Substitutions in a minibinder against a GreA/GreB C-terminal domain-containing protein

The target is a transcription elongation factor GreA/GreB C-terminal domain-containing protein from Rhodobacterales.

Target sequence: MSNIRRPLETSVDTHGKTTQLPAKVPPFSGAISDQEHQQLQRHLRQCETGRRPSTPLITALLKRKIFGARVLDTVQVCDAVTGGSVVSYTIDGGPERSGLLVHRARPGVGGGVIPVSSVLGATLIGMRAGEEAPLLCEDGTTATLCVSHVSPAA

Starting minibinder: NEAEELIKFIRRLLRMAKKNKNLSIDELELIKFIAEEAENRFKRIKGVSKKEKKEFKKLFKKLMKELKRRLKKKQ

Predicted complex (target, then binder):
């Protein structure tokens, strides 16, 4: 039974829980602070209102963190990646890299800056040293992202 | 054209799901979640042609079927 002739009649509200896709969000074992949770929601709002160009990949990653992560007091998650963290990581066991996660990145800022609202940044949020996660690249390939070290946010 | 971009995007996900035989359960679940986000966006677009709707629906069904099959195998 196709329902494609009803563009938006089966709006998110008709299914009751489509806007709550997060109830079936893929497991994410990390935790984030209340402050980081609020910042991620701001990013998602910017993506959804069209103020920032975004792909379904970035939006889905943000939603996974917003709705799938545990929200804890900042003291309880001081060892987890957040905006302001300096993170050391590898991709597929390659050379170690590091970068500073930022909620706002300016054009032309060189290497060492990772926007939170990027595939890499959104994947890193909430991870701790020793953790791995899939990194889905925009070219359709996958890699394994491994975090080796996290410096606390200033 | 946003509809065309989402059709291209879902096609890339389908290619990945078929080509990469080593996707983990976590990766398959994530791809499924991303595909559902793409569907939600597609449904909100105004003025999508009948041809575009048919193409997206076809690709989405193929992708979800492939993901379901692969997730079942790992369970």
């Amino acid at each position: 039974m196709s329902n494609i002739r009803r563009p938006l009649e089966t709006s998110v509200d008709t299914h009751g829980k489509t806007t709550q896709l997060p109830a079936k969000v893929p497991p994410f074992s990390g935790a984030i602070s209340d402050q980081e949770h609020q910042q991620l929601q701001r990013h998602l709002r910017q993506c959804e209102t069209g103020r920032r160009p975004s792909t379904p990949l970035i939006t889905a990653l943000l939603k996974r963190k917003i709705f799938g992560a545990r929200v804890l007091d900042t003291v309880q998650v001081c060892d987890a990646v957040t905006g302001g963290s300096v993170v050391s990581y590898t991709i597929d066991g390659g050379p170690e890299r590091s970068g500073l996660l930022v909620h706002r990145a300016r054009p032309g800022v060189g290497g060492g800056v990772i926007p939170v609202s990027s595939v890499l940044g959104a994947t890193l949020i909430g991870m701790r040293a020793g953790e791995e996660a899939p990194l889905l690249c925009e070219d359709g390939t996958t890699a394994t992202l491994c975090v080796s070290h996290v410096s606390p946010a200033a | 054209n946003e509809a065309e971009e989402l059709i291209k995007f879902i096609r890339r996900l389908l290619r990945m799901a078929k080509k990469n035989k080593n996707l983990s359960i976590d990766e398959l679940e994530l791809i499924k979640f991303i595909a559902e986000e793409a569907e939600n966006r597609f449904k909100r677009i105004k003025g999508v042609s009948k041809k575009e709707k048919k193409e997206f629906k076809k690709l989405f069904k193929k992708l979800m079927k492939e993901l379901k099959r692969r997730l079942k195998k790992k369970q």

Every structure and effect on binding described here is a computed estimate, plausible but never measured.

1. Glu37Trp + Ala38Val is predicted to be very harmful. In the starting binder's second helix, Glu37 lies against target Pro56 and Thr59 and forms a salt bridge with Lys63, while Ala38 also meets Pro56. The variant has no reliable placement on the target. Tryptophan cannot keep the charge pair, and valine adds branched bulk, so either could be responsible.

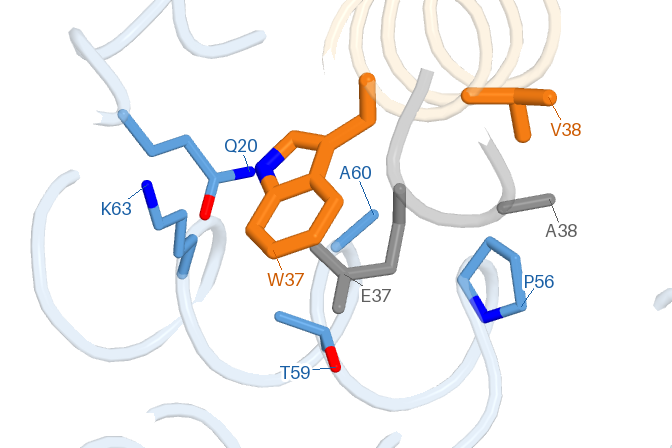
Glu37Trp + Ala38Val near target Pro56, Thr59 and Lys63, with old side chains gray, new ones orange and target residues blue. The close-ups each come from a single predicted structure, whose polar contacts are dashed; the text follows the consensus of the predictions, so the two can differ.

2. With Glu27Asp + Leu30His, predicted binding is far weaker. Both positions lie in the binder's second helix, where Glu27 touches target Pro134 and Leu30 rests against target Leu61 and Leu136. The variant cannot be placed with confidence. A polar histidine would plausibly suit these leucines poorly, although this pair alone cannot assign the blame.

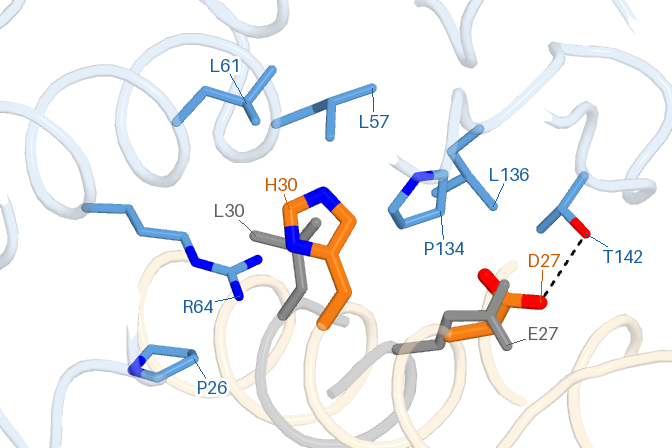
Glu27Asp + Leu30His beside target Leu61, Pro134 and Leu136.

3. Glu27Asp + Glu36Ser is predicted to be harmless, with no gain, and the starting sequence remains the working design. The binder's shorter Asp27 only grazes target Pro134 and Leu136, and position 36 makes no lasting contact as either residue. Since Asp27 is tolerated here, Leu30His is the likelier cause of the previous loss.

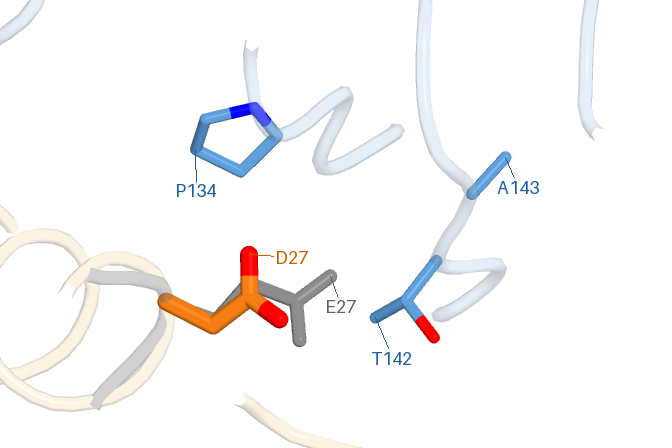
Glu27Asp beside target Pro134, Thr142 and Ala143.

4. Phe9Ile + Ile31Phe ranks far worse. Phe9, in the binder's first helix, normally lies on target Pro56, and Ile31, in the second, brushes target Leu136. No dependable binding arrangement emerges afterwards. Isoleucine may cover the proline poorly, or phenylalanine may crowd position 31, and the two effects cannot be separated.

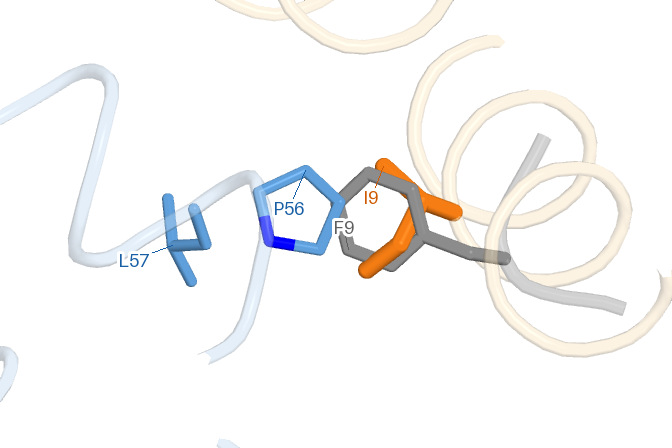
Phe9Ile beside target Pro56 and Leu57.

5. Predicted binding is weaker for Phe33Ile + Arg44His. The ring of binder Phe33 spans target loop residues Val25 and Pro26 and helix residues Ala60, Lys63 and Arg64. Of these, isoleucine keeps only Ala60; the binder shifts, and its Ile34 picks up target Pro56. Binder position 44 has no stable contact before or after, so the lost aromatic coverage is the more apparent explanation.

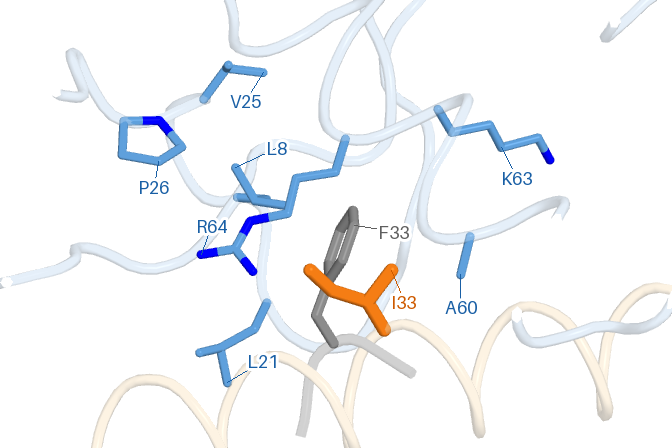
Phe33Ile among target Val25, Pro26, Ala60, Lys63 and Arg64.

6. Leu6Tyr + Arg44Gln is predicted to be harmful. Tyrosine in the binder's first helix meets target Pro56 as leucine did, and position 44 stays out of contact. Binder Arg41, however, loses its hydrogen bond to the backbone of target Thr55. That may contribute, but both variants lacking Arg44 rank worse, so an indirect role for this arginine remains possible.

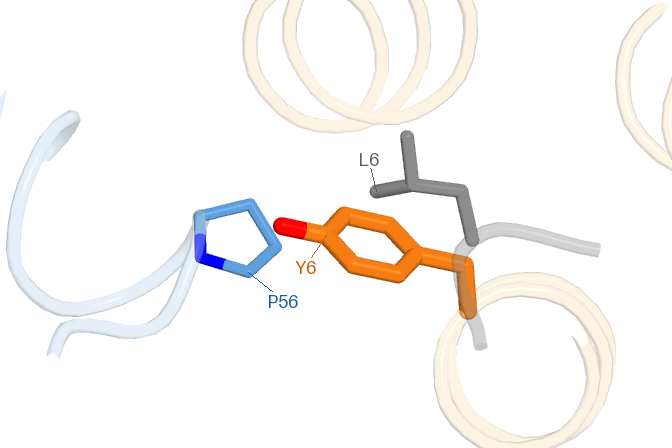
Leu6Tyr beside target Pro56.

7. Phe33Trp + Lys57Thr ranks far below the working design. Binder Trp33 keeps target Val25, Pro26, Ala60 and Lys63 and donates a hydrogen bond to the Ala60 backbone, but loses Arg64. Position 57, in the binder's third helix, is away from the interface throughout. The contacts hardly explain so large a drop, though the isoleucine and tryptophan results together suggest that phenylalanine fits position 33 particularly well.

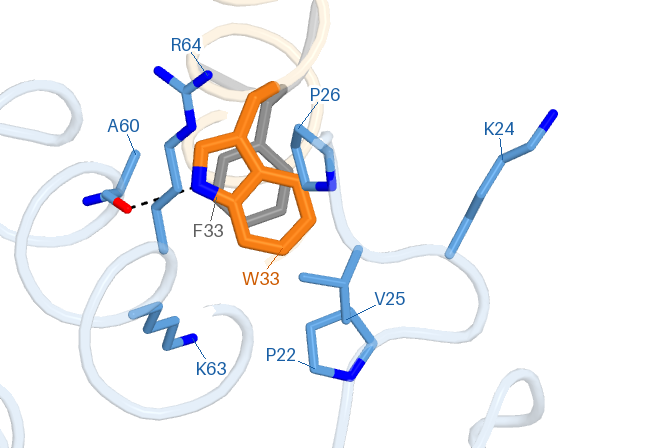
Phe33Trp among target Val25, Pro26, Ala60, Lys63 and Arg64.

8. Glu2Phe + Arg41Gln is predicted to be helpful and becomes the working design. Binder Arg41 hydrogen-bonded to target Ser54, Thr55 and Thr59 and lay against Thr55 and Pro56, whereas glutamine keeps only the Pro56 contact. Neither residue at binder position 2 engages the target consistently. The contacts leave the gain unexplained. Removing a positive charge near the target's Arg51 and Arg52 might help, but neither substitution is tested alone.

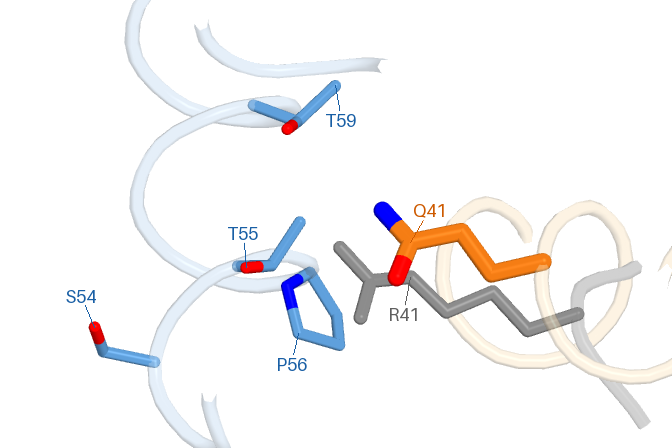
Arg41Gln beside target Ser54, Thr55, Pro56 and Thr59.

9. Phe9Val + Met16Leu makes predicted binding much weaker. In the binder's first helix, Val9 only skims target Pro53 and Pro56, where phenylalanine sat firmly on Pro56. Leu16 keeps target Gly140 and Thr142 but loses Thr141, which methionine reached. Both losses may matter. As with isoleucine earlier, a side chain branched at the beta carbon may serve position 9 poorly.

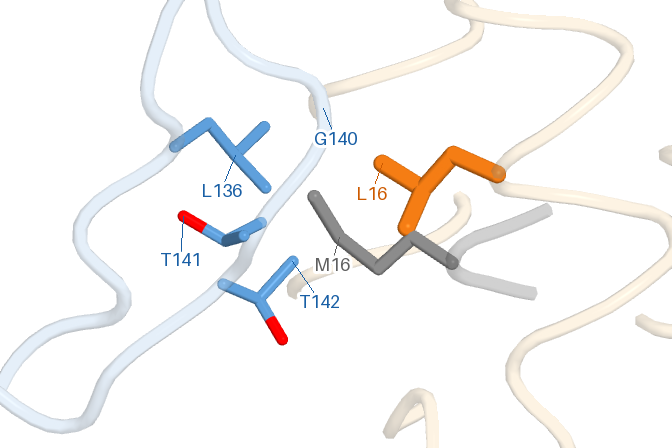
Met16Leu beside target Gly140, Thr141 and Thr142.

10. For Glu37Lys + Phe60Trp, the predicted harm is large. Binder Glu37 lies against target Pro56, Thr59 and Ala60 and pairs with Lys63, while Phe60, in the binder's third helix, has no regular target contact. The variant's position on the target is uncertain. Reversing the charge opposite Lys63 probably turns attraction into repulsion, although tryptophan could also disturb the binder's fold.

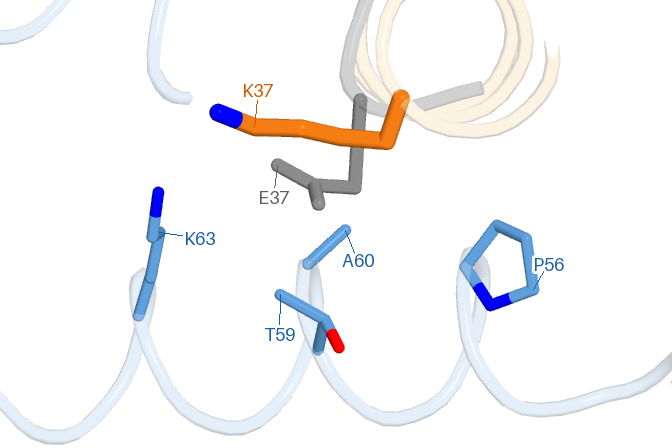
Glu37Lys beside target Pro56, Thr59, Ala60 and Lys63.

11. Ile31Ala + Ala38Arg also ranks far worse. In the working design, binder Ile31 contacts target Leu136 and binder Ala38 contacts target Pro56; the variant yields no trustworthy complex. Alanine would remove hydrophobic surface, and arginine would put a long, charged chain where a methyl group fits. Either could account for the result.

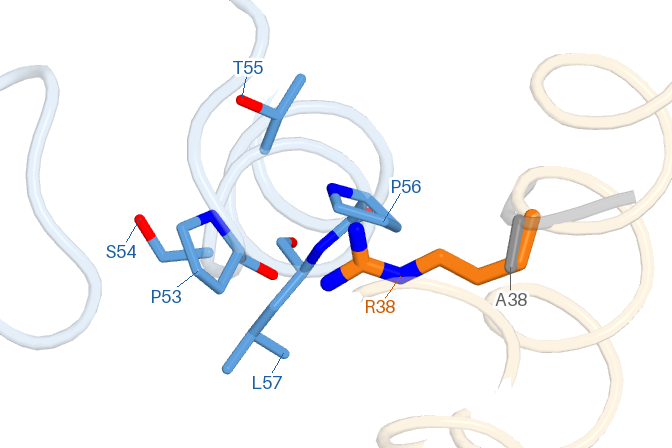
Ala38Arg near target Thr55, Pro56 and Leu57, with the variant superimposed on the earlier design's pose.

12. Phe2Tyr + Ala38Ser leaves predicted binding about the same and is not kept. Binder Tyr2 reaches target Arg51 and binder Arg12 gains target Gly140, while Ser38 makes only marginal contact with target Pro56. Gains and losses may cancel. Serine's acceptance, set against the valine and arginine variants, suggests that position 38 needs to stay small.

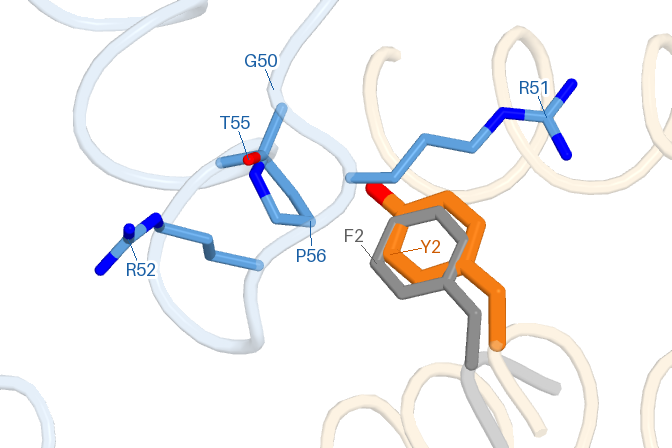
Phe2Tyr beside target Arg51, Arg52 and Pro56.

13. Phe9Leu + Glu37Asp ranks level with the working design, which is retained. Binder Leu9 touches target Pro56 and Leu57, and Asp37 keeps Ala60 and the Lys63 salt bridge while giving up Pro56 and Thr59. The binder shifts: its Phe2 and Glu5 replace Ala38 and Gln41 on Pro56, its Phe33 leaves target Lys24, and its Arg12 hydrogen-bonds to the target's Cys137 backbone. Charge thus seems more important than length at position 37, and position 9 apparently need not be aromatic.

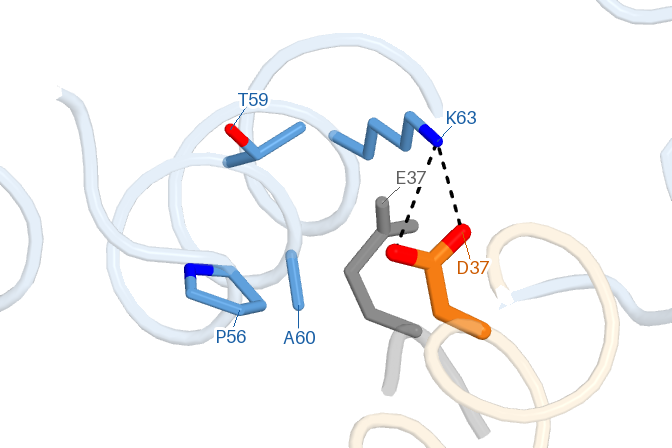
Glu37Asp beside target Pro56, Thr59, Ala60 and Lys63.

14. Glu5Ile + Phe60Leu is predicted to be neutral and is not carried forward. Isoleucine in the binder's first helix settles against target Pro53, which glutamate only brushed, and binder position 60 remains outside the interface. Closer hydrophobic contact with this loop brings no evident benefit in this pairing.

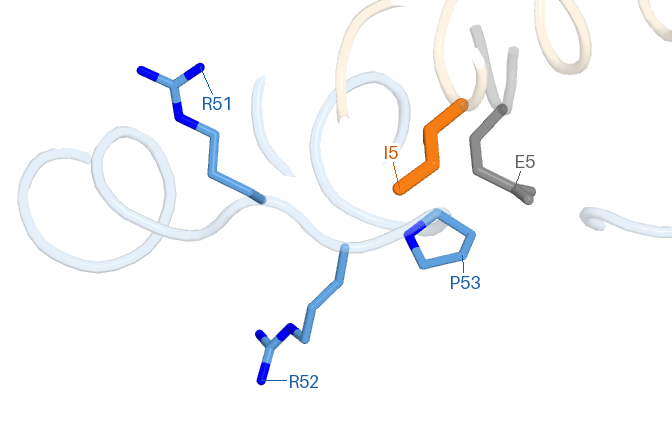
Glu5Ile beside target Arg51, Arg52 and Pro53.

15. Glu36Phe + Gln41Asn ranks worse. Binder Phe36 reaches target Pro22 and Ala23, where glutamate made no lasting contact, but the shorter Asn41 leaves target Pro56 and only grazes Thr55. Glutamine's extra reach may be worth more than the new contacts, or phenylalanine may itself be unfavorable.

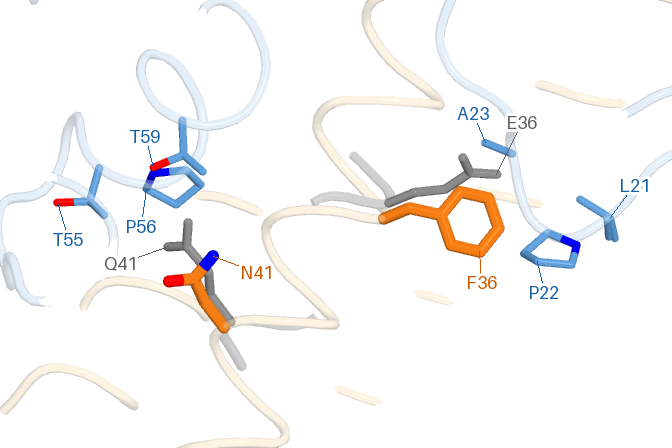
Glu36Phe + Gln41Asn near target Pro22, Ala23, Thr55 and Pro56.

16. Predicted binding is stronger with Asp26Glu + Lys68Asn, and both substitutions enter the working design. Asp26, early in the binder's second helix, had no consistent partner. Glutamate, a methylene longer, forms a salt bridge with target Arg64 and lies against Pro134. Position 68, in the binder's third helix, stays clear of the target, so the new charge pair is the likelier source of the gain, though it is not isolated.

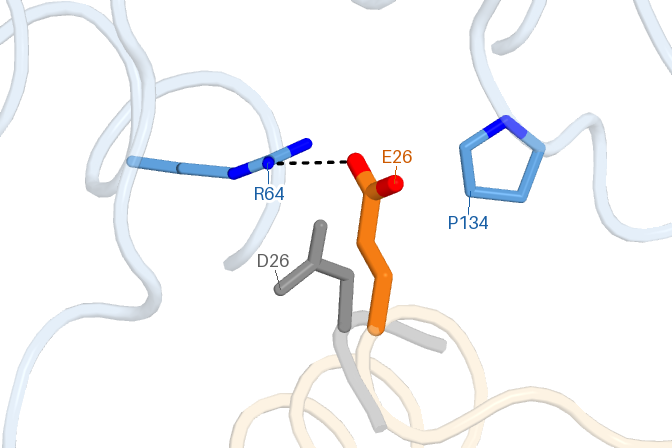
Asp26Glu beside target Arg64 and Pro134.

17. Leu13Tyr + Ile34Val ranks better and is adopted. Leu13, in the binder's first helix, made no persistent target contact, whereas tyrosine hydrogen-bonds to the backbone of target Cys137 and rests on Gly140. Binder Val34 preserves isoleucine's contacts with target Leu57 and Ala60. Tyrosine's reach and hydroxyl group offer a plausible explanation, but the smaller valine may also improve the fit.

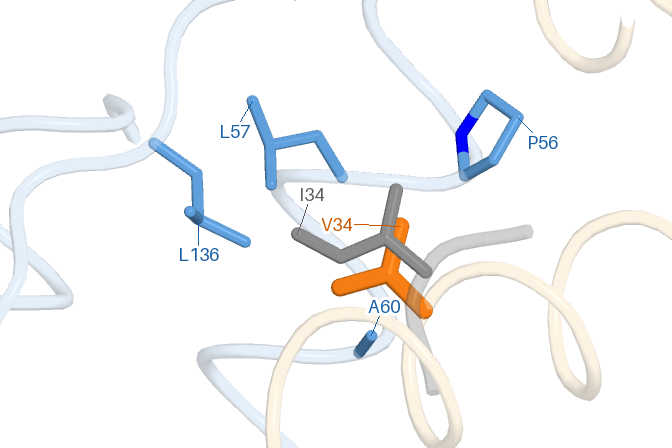
Ile34Val among target Pro56, Leu57, Ala60 and Leu136.

The best design overall carries Glu2Phe + Leu13Tyr + Asp26Glu + Ile34Val + Arg41Gln + Lys68Asn. It ranks far better than the starting binder, and its interface is predicted with confidence.

Final sequence: NFAEELIKFIRRYLRMAKKNKNLSIEELELIKFVAEEAENQFKRIKGVSKKEKKEFKKLFKKLMKELNRRLKKKQ

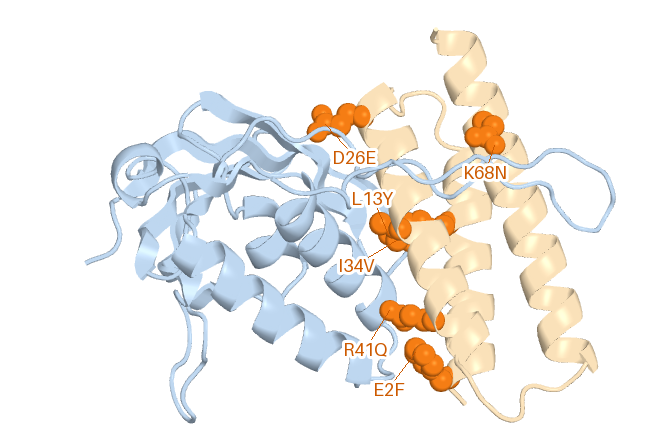
The whole final complex, with the target pale blue, the binder pale orange and side chains that differ from the start shown as orange spheres.

On this target, the predictions favor a hydrophobic binder face along the helix from Pro56 to Arg64, reaching the strand at Leu136. Binder Leu30 and Ile31 cover that leucine, Val34 meets target Leu57 and Ala60, and Phe33 bridges the helix and the target's Val25 and Pro26. Against target Pro56, they favor phenylalanine or leucine at binder position 9, leucine at 6, a small residue at 38 and glutamine at 41.

Around this face, the better-ranked designs match acids to the target's basic side chains: glutamate or aspartate at binder position 37 for Lys63, and glutamate at 26 for Arg64. Binder Tyr13 and Met16 extend the interface to the target's turn around Gly140, with tyrosine supplying a hydrogen bond to its backbone.

The predictions disfavor losing the acid at binder position 37, enlarging 38 beyond serine, replacing Phe33 or Ile31, and introducing histidine at 30, beta branching at 9 or asparagine at 41. Because every variant pairs substitutions, these preferences remain inferences, and additional contacts alone do not ensure stronger predicted binding.